# Designing a minibinder for a manganese transport regulator

Target, the manganese transport regulator from Ruminiclostridium cellobioparum: MLSNSKIKYLICVYKLSNGGGPVKSVDIANTLSVTKYSVFKMLKYFAEIGLIEKQHYGQVHLTPEGIRKANSLYTEYVILYTFFTKYLNVSAEVAEDDAIACIGVLSSQSIDRISNHIFN

Starting binder, 71 residues: MKKLKKVLKEVLKKIKYKSNKEEIRIFFLFAMNSFEQGILSEEEVKKLIFKTLFFQGGFSKEEIEEFIKKL

The site is mostly helical. The binder's second helix lies near target Y14, N71, Y74 and the N18–G20 loop. The following binder loop meets target P64, I67 and R68, and the third helix faces target T75–T82 and D112–F119.

All structures and binding outcomes here are computed, not measured. Each variant mutates the running best, initially the starting binder, and is compared with it.

## Variant 1

Is the E23M/F55Y variant predicted to bind worse than the running best?

Result: Yes, worse. In the starting binder, E23 forms a salt bridge with target K15, and F55 rests against target I79, T82, S115 and I118. Methionine removes a charge and tyrosine adds a hydroxyl, but the variant cannot be placed reliably, so the cause is unclear. Neither mutation is kept.

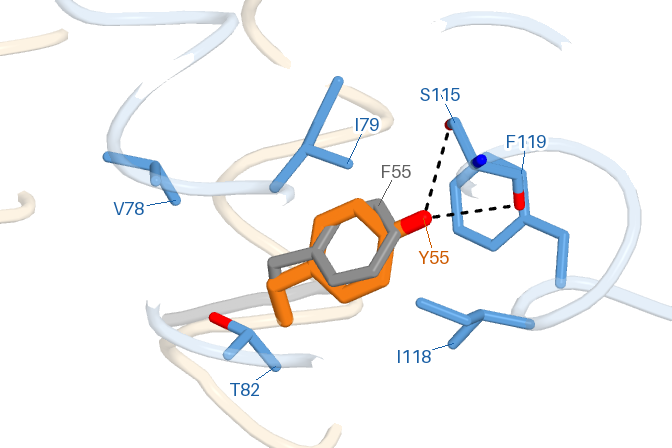
F55Y near target I79, T82 and S115, with the old side chain gray, the new one orange and target residues blue. The close-ups each come from a single predicted structure, whose polar contacts are dashed; a bond that most other predictions lack is treated as absent in the text.

## Variant 2

Should we expect Y17D, A31Q and Q56V to boost binding?

Result: Yes, a boost is predicted. In the binder's second helix, Q31 reaches target Y14 and N71 with hydrogen bonds that alanine cannot make, while binder S34 loses its bond to N71. V56 gives up glutamine's hydrogen bond to target Y74 but stays against the nonpolar V78. Binder loop residue 17 stops grazing target K86. Q31 plausibly helps, though it is not tested alone. All three mutations carry forward.

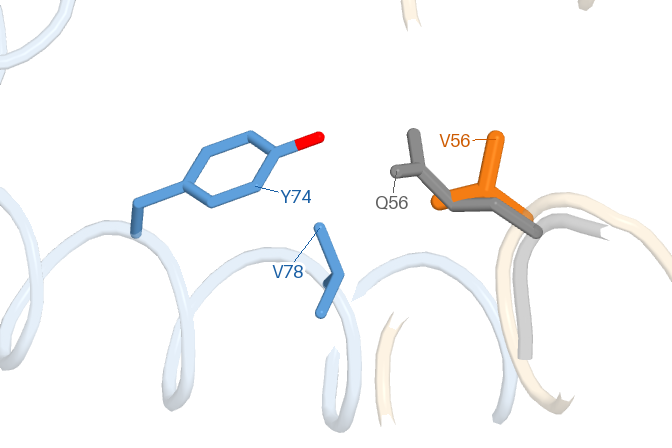
Q56V beside target Y74 and V78.

## Variant 3

What do E22L and K51N do to predicted binding?

Result: They weaken it greatly. Neither binder residue holds a lasting target contact in the running best, and the variant's placement is uncertain, so contacts do not explain the drop.

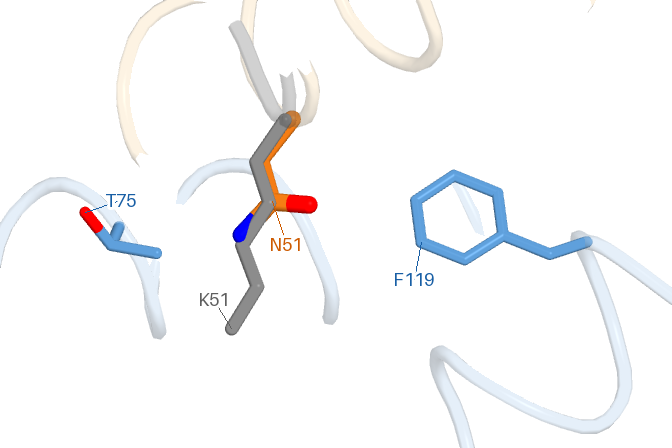
K51N with target T75 and F119.

## Variant 4

Do E23M and L29N make the binder less effective in the prediction?

Result: No, about equally effective. Binder E23, which now hydrogen-bonds to target Y74, becomes a methionine that only brushes Y74 and V78. Binder N29 hydrogen-bonds to target N18, which leucine merely grazed. The loss and gain may cancel, and the running best stands.

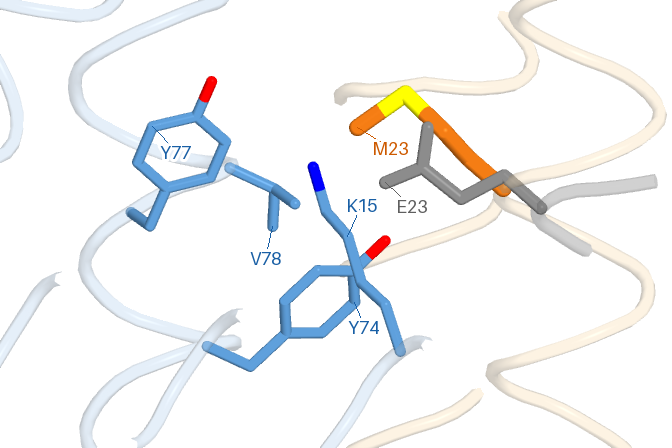
E23M near target K15, Y74 and V78.

## Variant 5

Is predicted binding diminished in the E23N/I39V variant?

Result: No, it is about the same. Binder N23 preserves the hydrogen bond to target Y74 without a charge. In the binder's loop, V39 covers target P64, I67 and R68 as isoleucine does, and its backbone bonds to R68. Both replacements appear to preserve the useful chemistry, but neither is adopted.

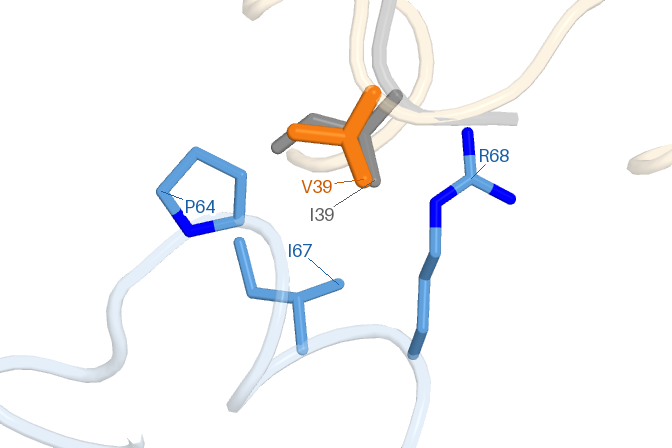
I39V against target P64, I67 and R68.

## Variant 6

Which direction does predicted binding move when E23M and F55Y are made in the current running best?

Result: Sharply upward. Binder M23 trades the hydrogen bond to target Y74 for nonpolar contact with V78 and Y81. Binder Y55 stays against target I79 and S115, loses backbone bonds to T82 and K86, and gains contact with F119 and a hydrogen bond to N116. Binder I26 also settles against target Y14 and K15.

This pair fares worse in variant 1, so its value evidently depends on the background supplied by variant 2. Both mutations carry forward.

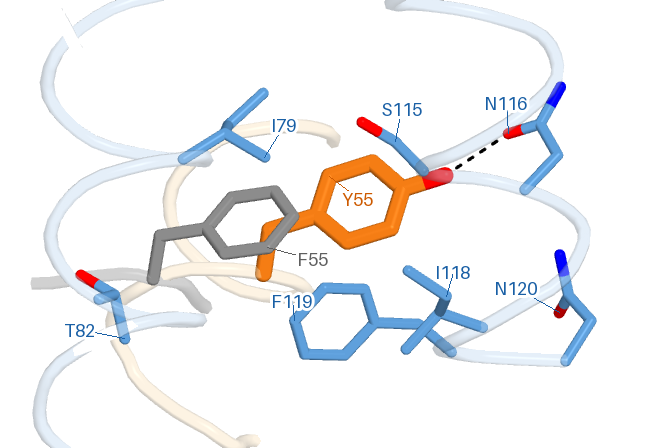
F55Y among target I79, S115, N116 and F119.

## Variant 7

Is the N20Q/F27L variant predicted to bind worse than the running best?

Result: Yes, far worse. Binder Q20 gains a hydrogen bond to target K86. However, F27 in the same helix spans target Y74 and T75, while leucine holds only Y74. Binder F30 also loses target N71, and binder Q31 its bond to target Y14. The ring may help seat this helix, although its removal is not tested alone.

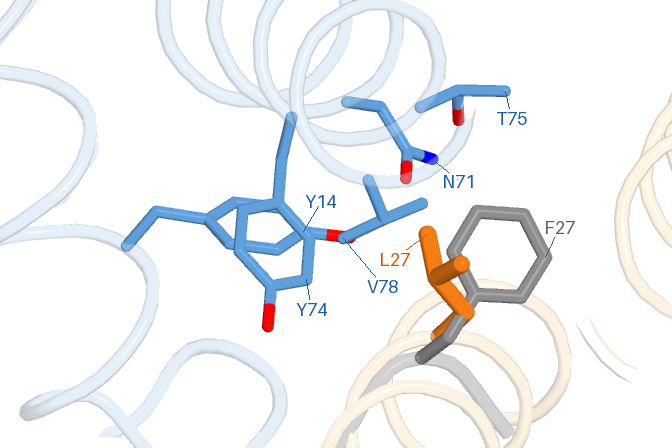
F27L near target Y74 and T75.

## Variant 8

Should we expect L4M and T52V to boost binding?

Result: Yes, the prediction improves. Residue 4, in the binder's first helix, stays off the target. In the third helix, V52 replaces a hydroxyl with a methyl and lightly meets target T75 and V78, which may suit that fairly nonpolar surface. Binder M23 gains a backbone hydrogen bond to target Y74, and binder Y55 one to the backbone of target N116, while binder F27 and F54 loosen. The benefit may be indirect. Both mutations carry forward.

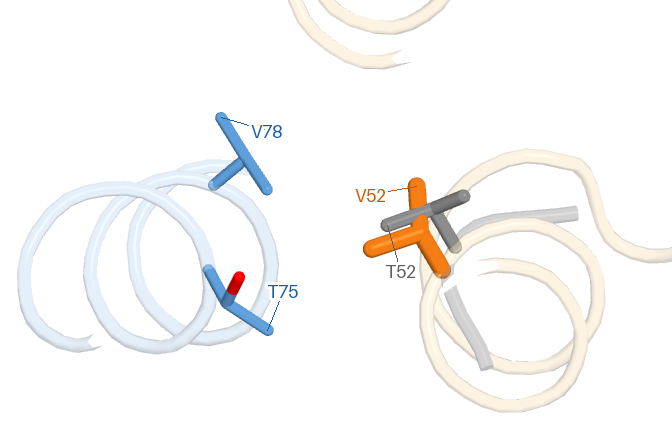
T52V beside target T75 and V78.

## Variant 9

What do F30P and F54S do to predicted binding?

Result: They weaken it severely. Binder F30 nestles among target Y14, G19, G20, L62, I67 and N71. Proline retains only Y14 and G19, and tends to disrupt helices. Binder S54 loses phenylalanine's light contact with target F119 and N120. The larger contact loss makes F30P the likelier cause.

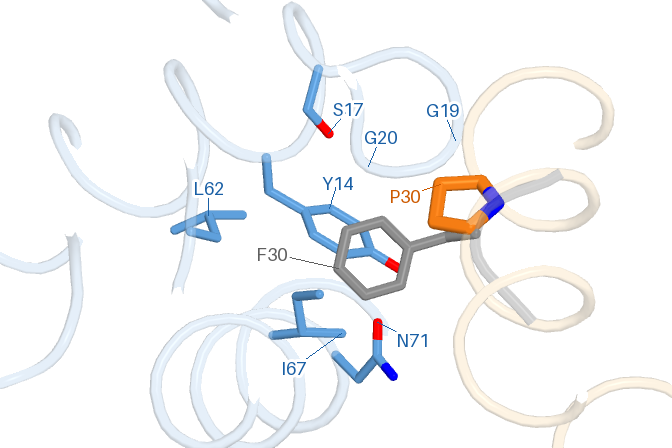
F30P near target Y14, G19, L62 and I67.

## Variant 10

Do F30I, I39V and F54R make the binder less effective in the prediction?

Result: Yes, less effective. Binder I30 contacts target Y14 and N71, with a backbone bond to Y14, but misses G19, G20, L62 and I67. Binder V39 also loses target I67, and R54 makes no lasting contact. Since I39V is tolerated in variant 5, the missing rings are stronger suspects. Hydrophobicity at position 30 seems insufficient without phenylalanine's reach.

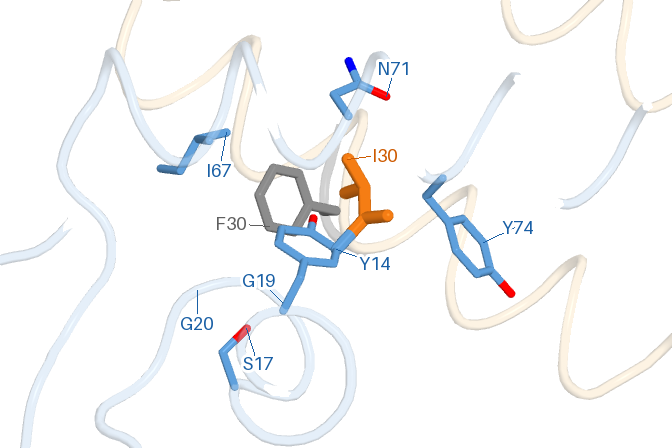
F30I near target Y14, I67 and N71.

## Variant 11

Is predicted binding diminished in the F27E/I39T variant?

Result: Yes, greatly diminished. Binder F27 lightly touches target Y14, N71, Y74 and T75, while binder I39 covers target P64, I67 and R68. Glutamate and threonine bring polar groups to both patches, which may be costly to bury. No reliable bound arrangement emerges to test that idea.

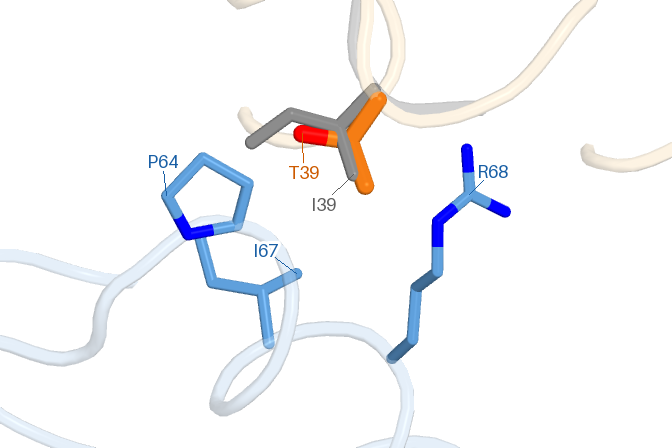
I39T near target P64, I67 and R68, with the variant overlaid on the earlier design's pose.

## Variant 12

Which direction does predicted binding move with L48A and F54P?

Result: Downward. Binder A48 loses leucine's faint contact with target N71 and T75. Binder P54 does sit against target F119, but proline may distort the third helix. Consistent with this, neighboring Y55 loses its bond to the backbone of target N116, and V56 loses target I79.

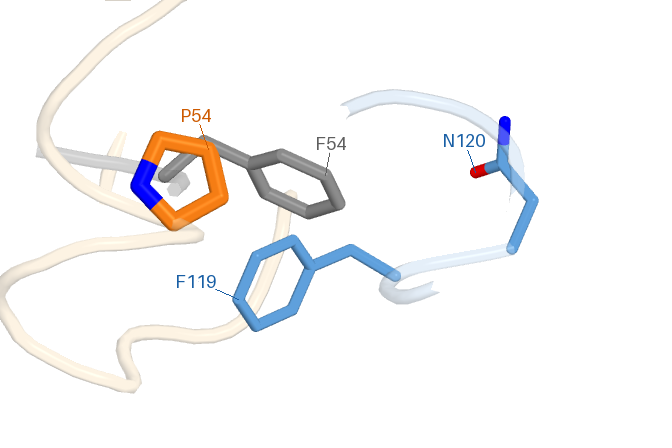
F54P beside target F119 and N120.

## Variant 13

Is the F27Y/L29N/E44R variant predicted to bind worse than the running best?

Result: No, they are comparable. Binder Y27 keeps an aromatic ring against target Y74 and T75 and hydrogen-bonds to T75. Binder N29 holds target N18 more loosely than leucine does, and E44R removes a salt bridge to target R68. Gains and losses may balance, and none of the mutations is kept.

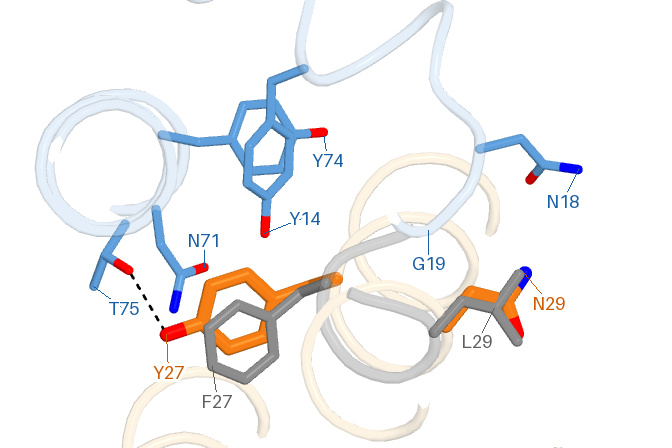
F27Y and L29N near target N18, G19, Y74 and T75.

## Variant 14

Should we expect S19L and M23Q to boost binding?

Result: No, expect little change in predicted binding. Binder L19 leans on target Y81, which serine scarcely reaches. Binder Q23 keeps target V78 but loses Y81 and the backbone bond to Y74. Contact with Y81 seems simply to pass between positions, and the running best stands.

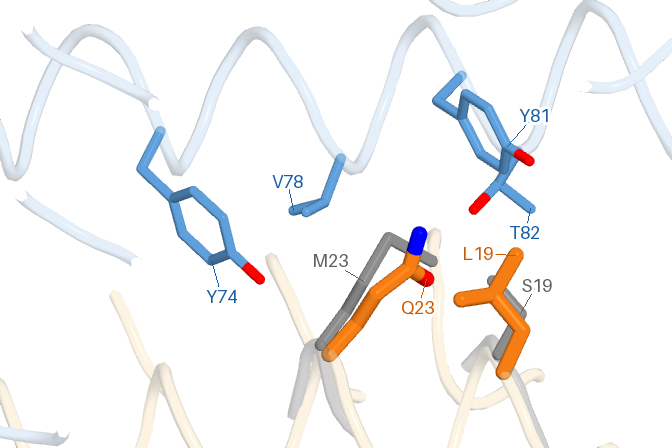
M23Q and S19L near target Y74, V78 and Y81.

## Variant 15

What do S19K and L40A do to predicted binding?

Result: Nothing notable. Binder K19 lies along target Y81 and forms a salt bridge with E96, but nearby target K15 may repel it. In the binder's loop, A40 loses leucine's light contact with target R68 and N71. Hydrogen bonds from binder Q31 to target Y14 and from binder Y55 to the target backbone also disappear. Neither mutation is adopted.

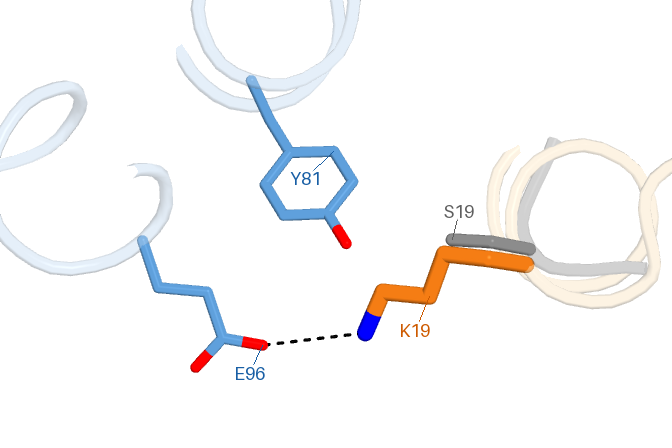
S19K near target Y81 and E96.

## Variant 16

Do S19E and N20I make the binder less effective in the prediction?

Result: No, more effective. At the start of the binder's second helix, E19 lies against target Y81, hydrogen-bonds to it and forms a salt bridge with target K86. Binder I20 rests along K86, which asparagine only skimmed. Together they plausibly suit both lysine's charged tip and its hydrocarbon stem. Both mutations carry forward.

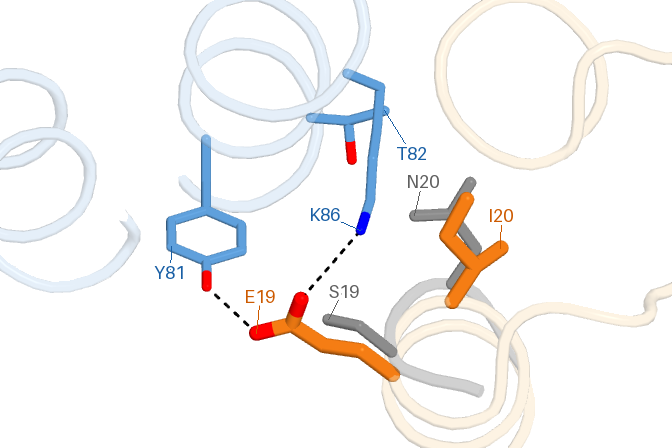
S19E and N20I beside target Y81, T82 and K86.

## Variant 17

Is predicted binding diminished in the N33Y/K51S/I68V variant?

Result: No, it holds about level. Binder Y33 exchanges a hydrogen bond to the backbone of target G19 for broader contact across G19, G20 and I67. Binder S51 loses lysine's salt bridge to target D112 and most of its contact with I79. Binder residue 68 stays off the interface. These changes may offset one another, and none is kept.

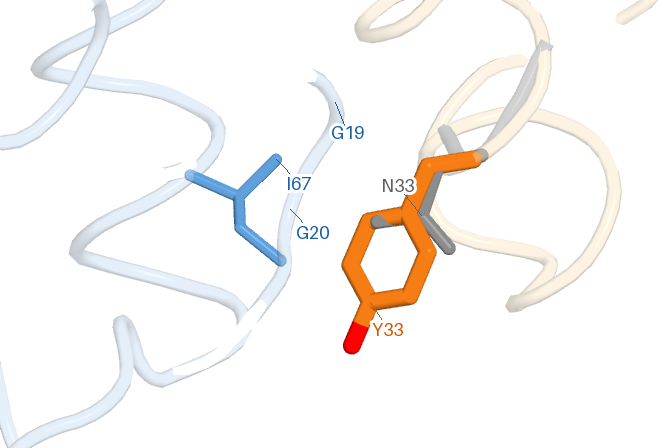
N33Y against target G19, G20 and I67.

## Variant 18

Which direction does predicted binding move with just N33Y and K51S?

Result: It stays about flat. Binder Y33 again covers target G19, G20 and I67, while S51 makes no lasting contact. The match with variant 17 suggests that I68V matters little. The running best is unchanged.

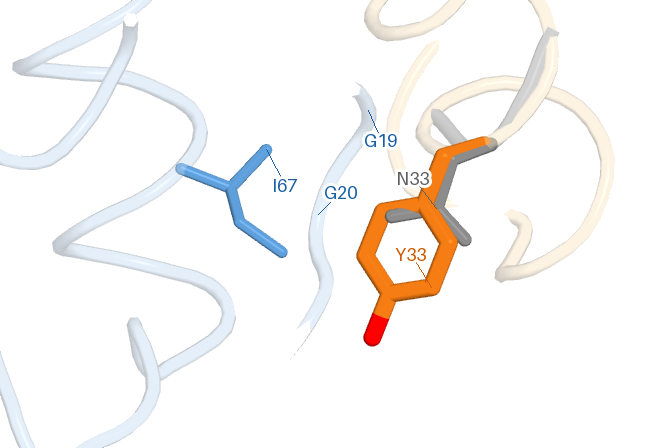
N33Y near target G19, G20 and I67.

## What this target wants from a binder

The best design overall is variant 16, carrying L4M, Y17D, S19E, N20I, E23M, A31Q, T52V, F55Y and Q56V. It has a confidently modelled interface and is predicted to bind far better than the starting binder.

Final sequence: MKKMKKVLKEVLKKIKDKEIKEMIRIFFLFQMNSFEQGILSEEEVKKLIFKVLFYVGGFSKEEIEEFIKKL

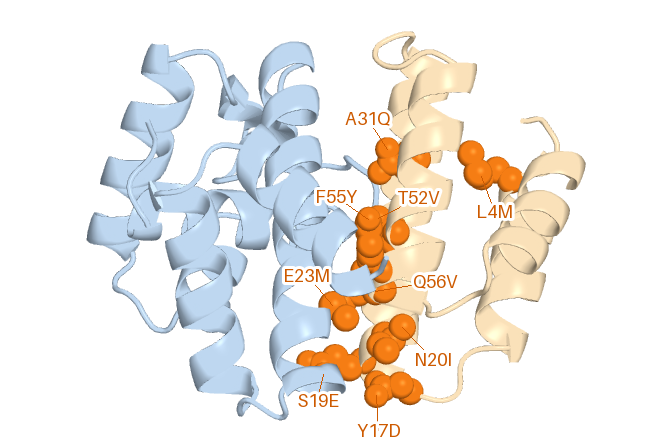
The final complex, with the target pale blue, the binder pale orange and side chains that differ from the start as orange spheres.

Because mutations come in groups, individual preferences are inferences. In the binder's second helix, the predictions favor phenylalanine at 30, between target Y14 and I67, and an aromatic ring at 27. Glutamine at 31 supplies hydrogen bonds to target Y14 and N71. Methionine at 23 suits target V78 and Y81 in the final background, though glutamine is tolerated alongside S19L. Acidic residues at binder 17 and 19, with isoleucine at 20, complement target K86.

In the binder's loop, a branched nonpolar residue at 39 fits target P64, I67 and R68. In the third helix, the predictions favor valines at 52 and 56 near target V78, and tyrosine at 55 reaching target N116, although that tyrosine's value appears to depend on the rest of the binder.

Binder positions 29 and 33 look more permissive. The predictions argue against prolines in the contacting helices, removing the rings at 27, 30 or 54, and making 27 and 39 polar together.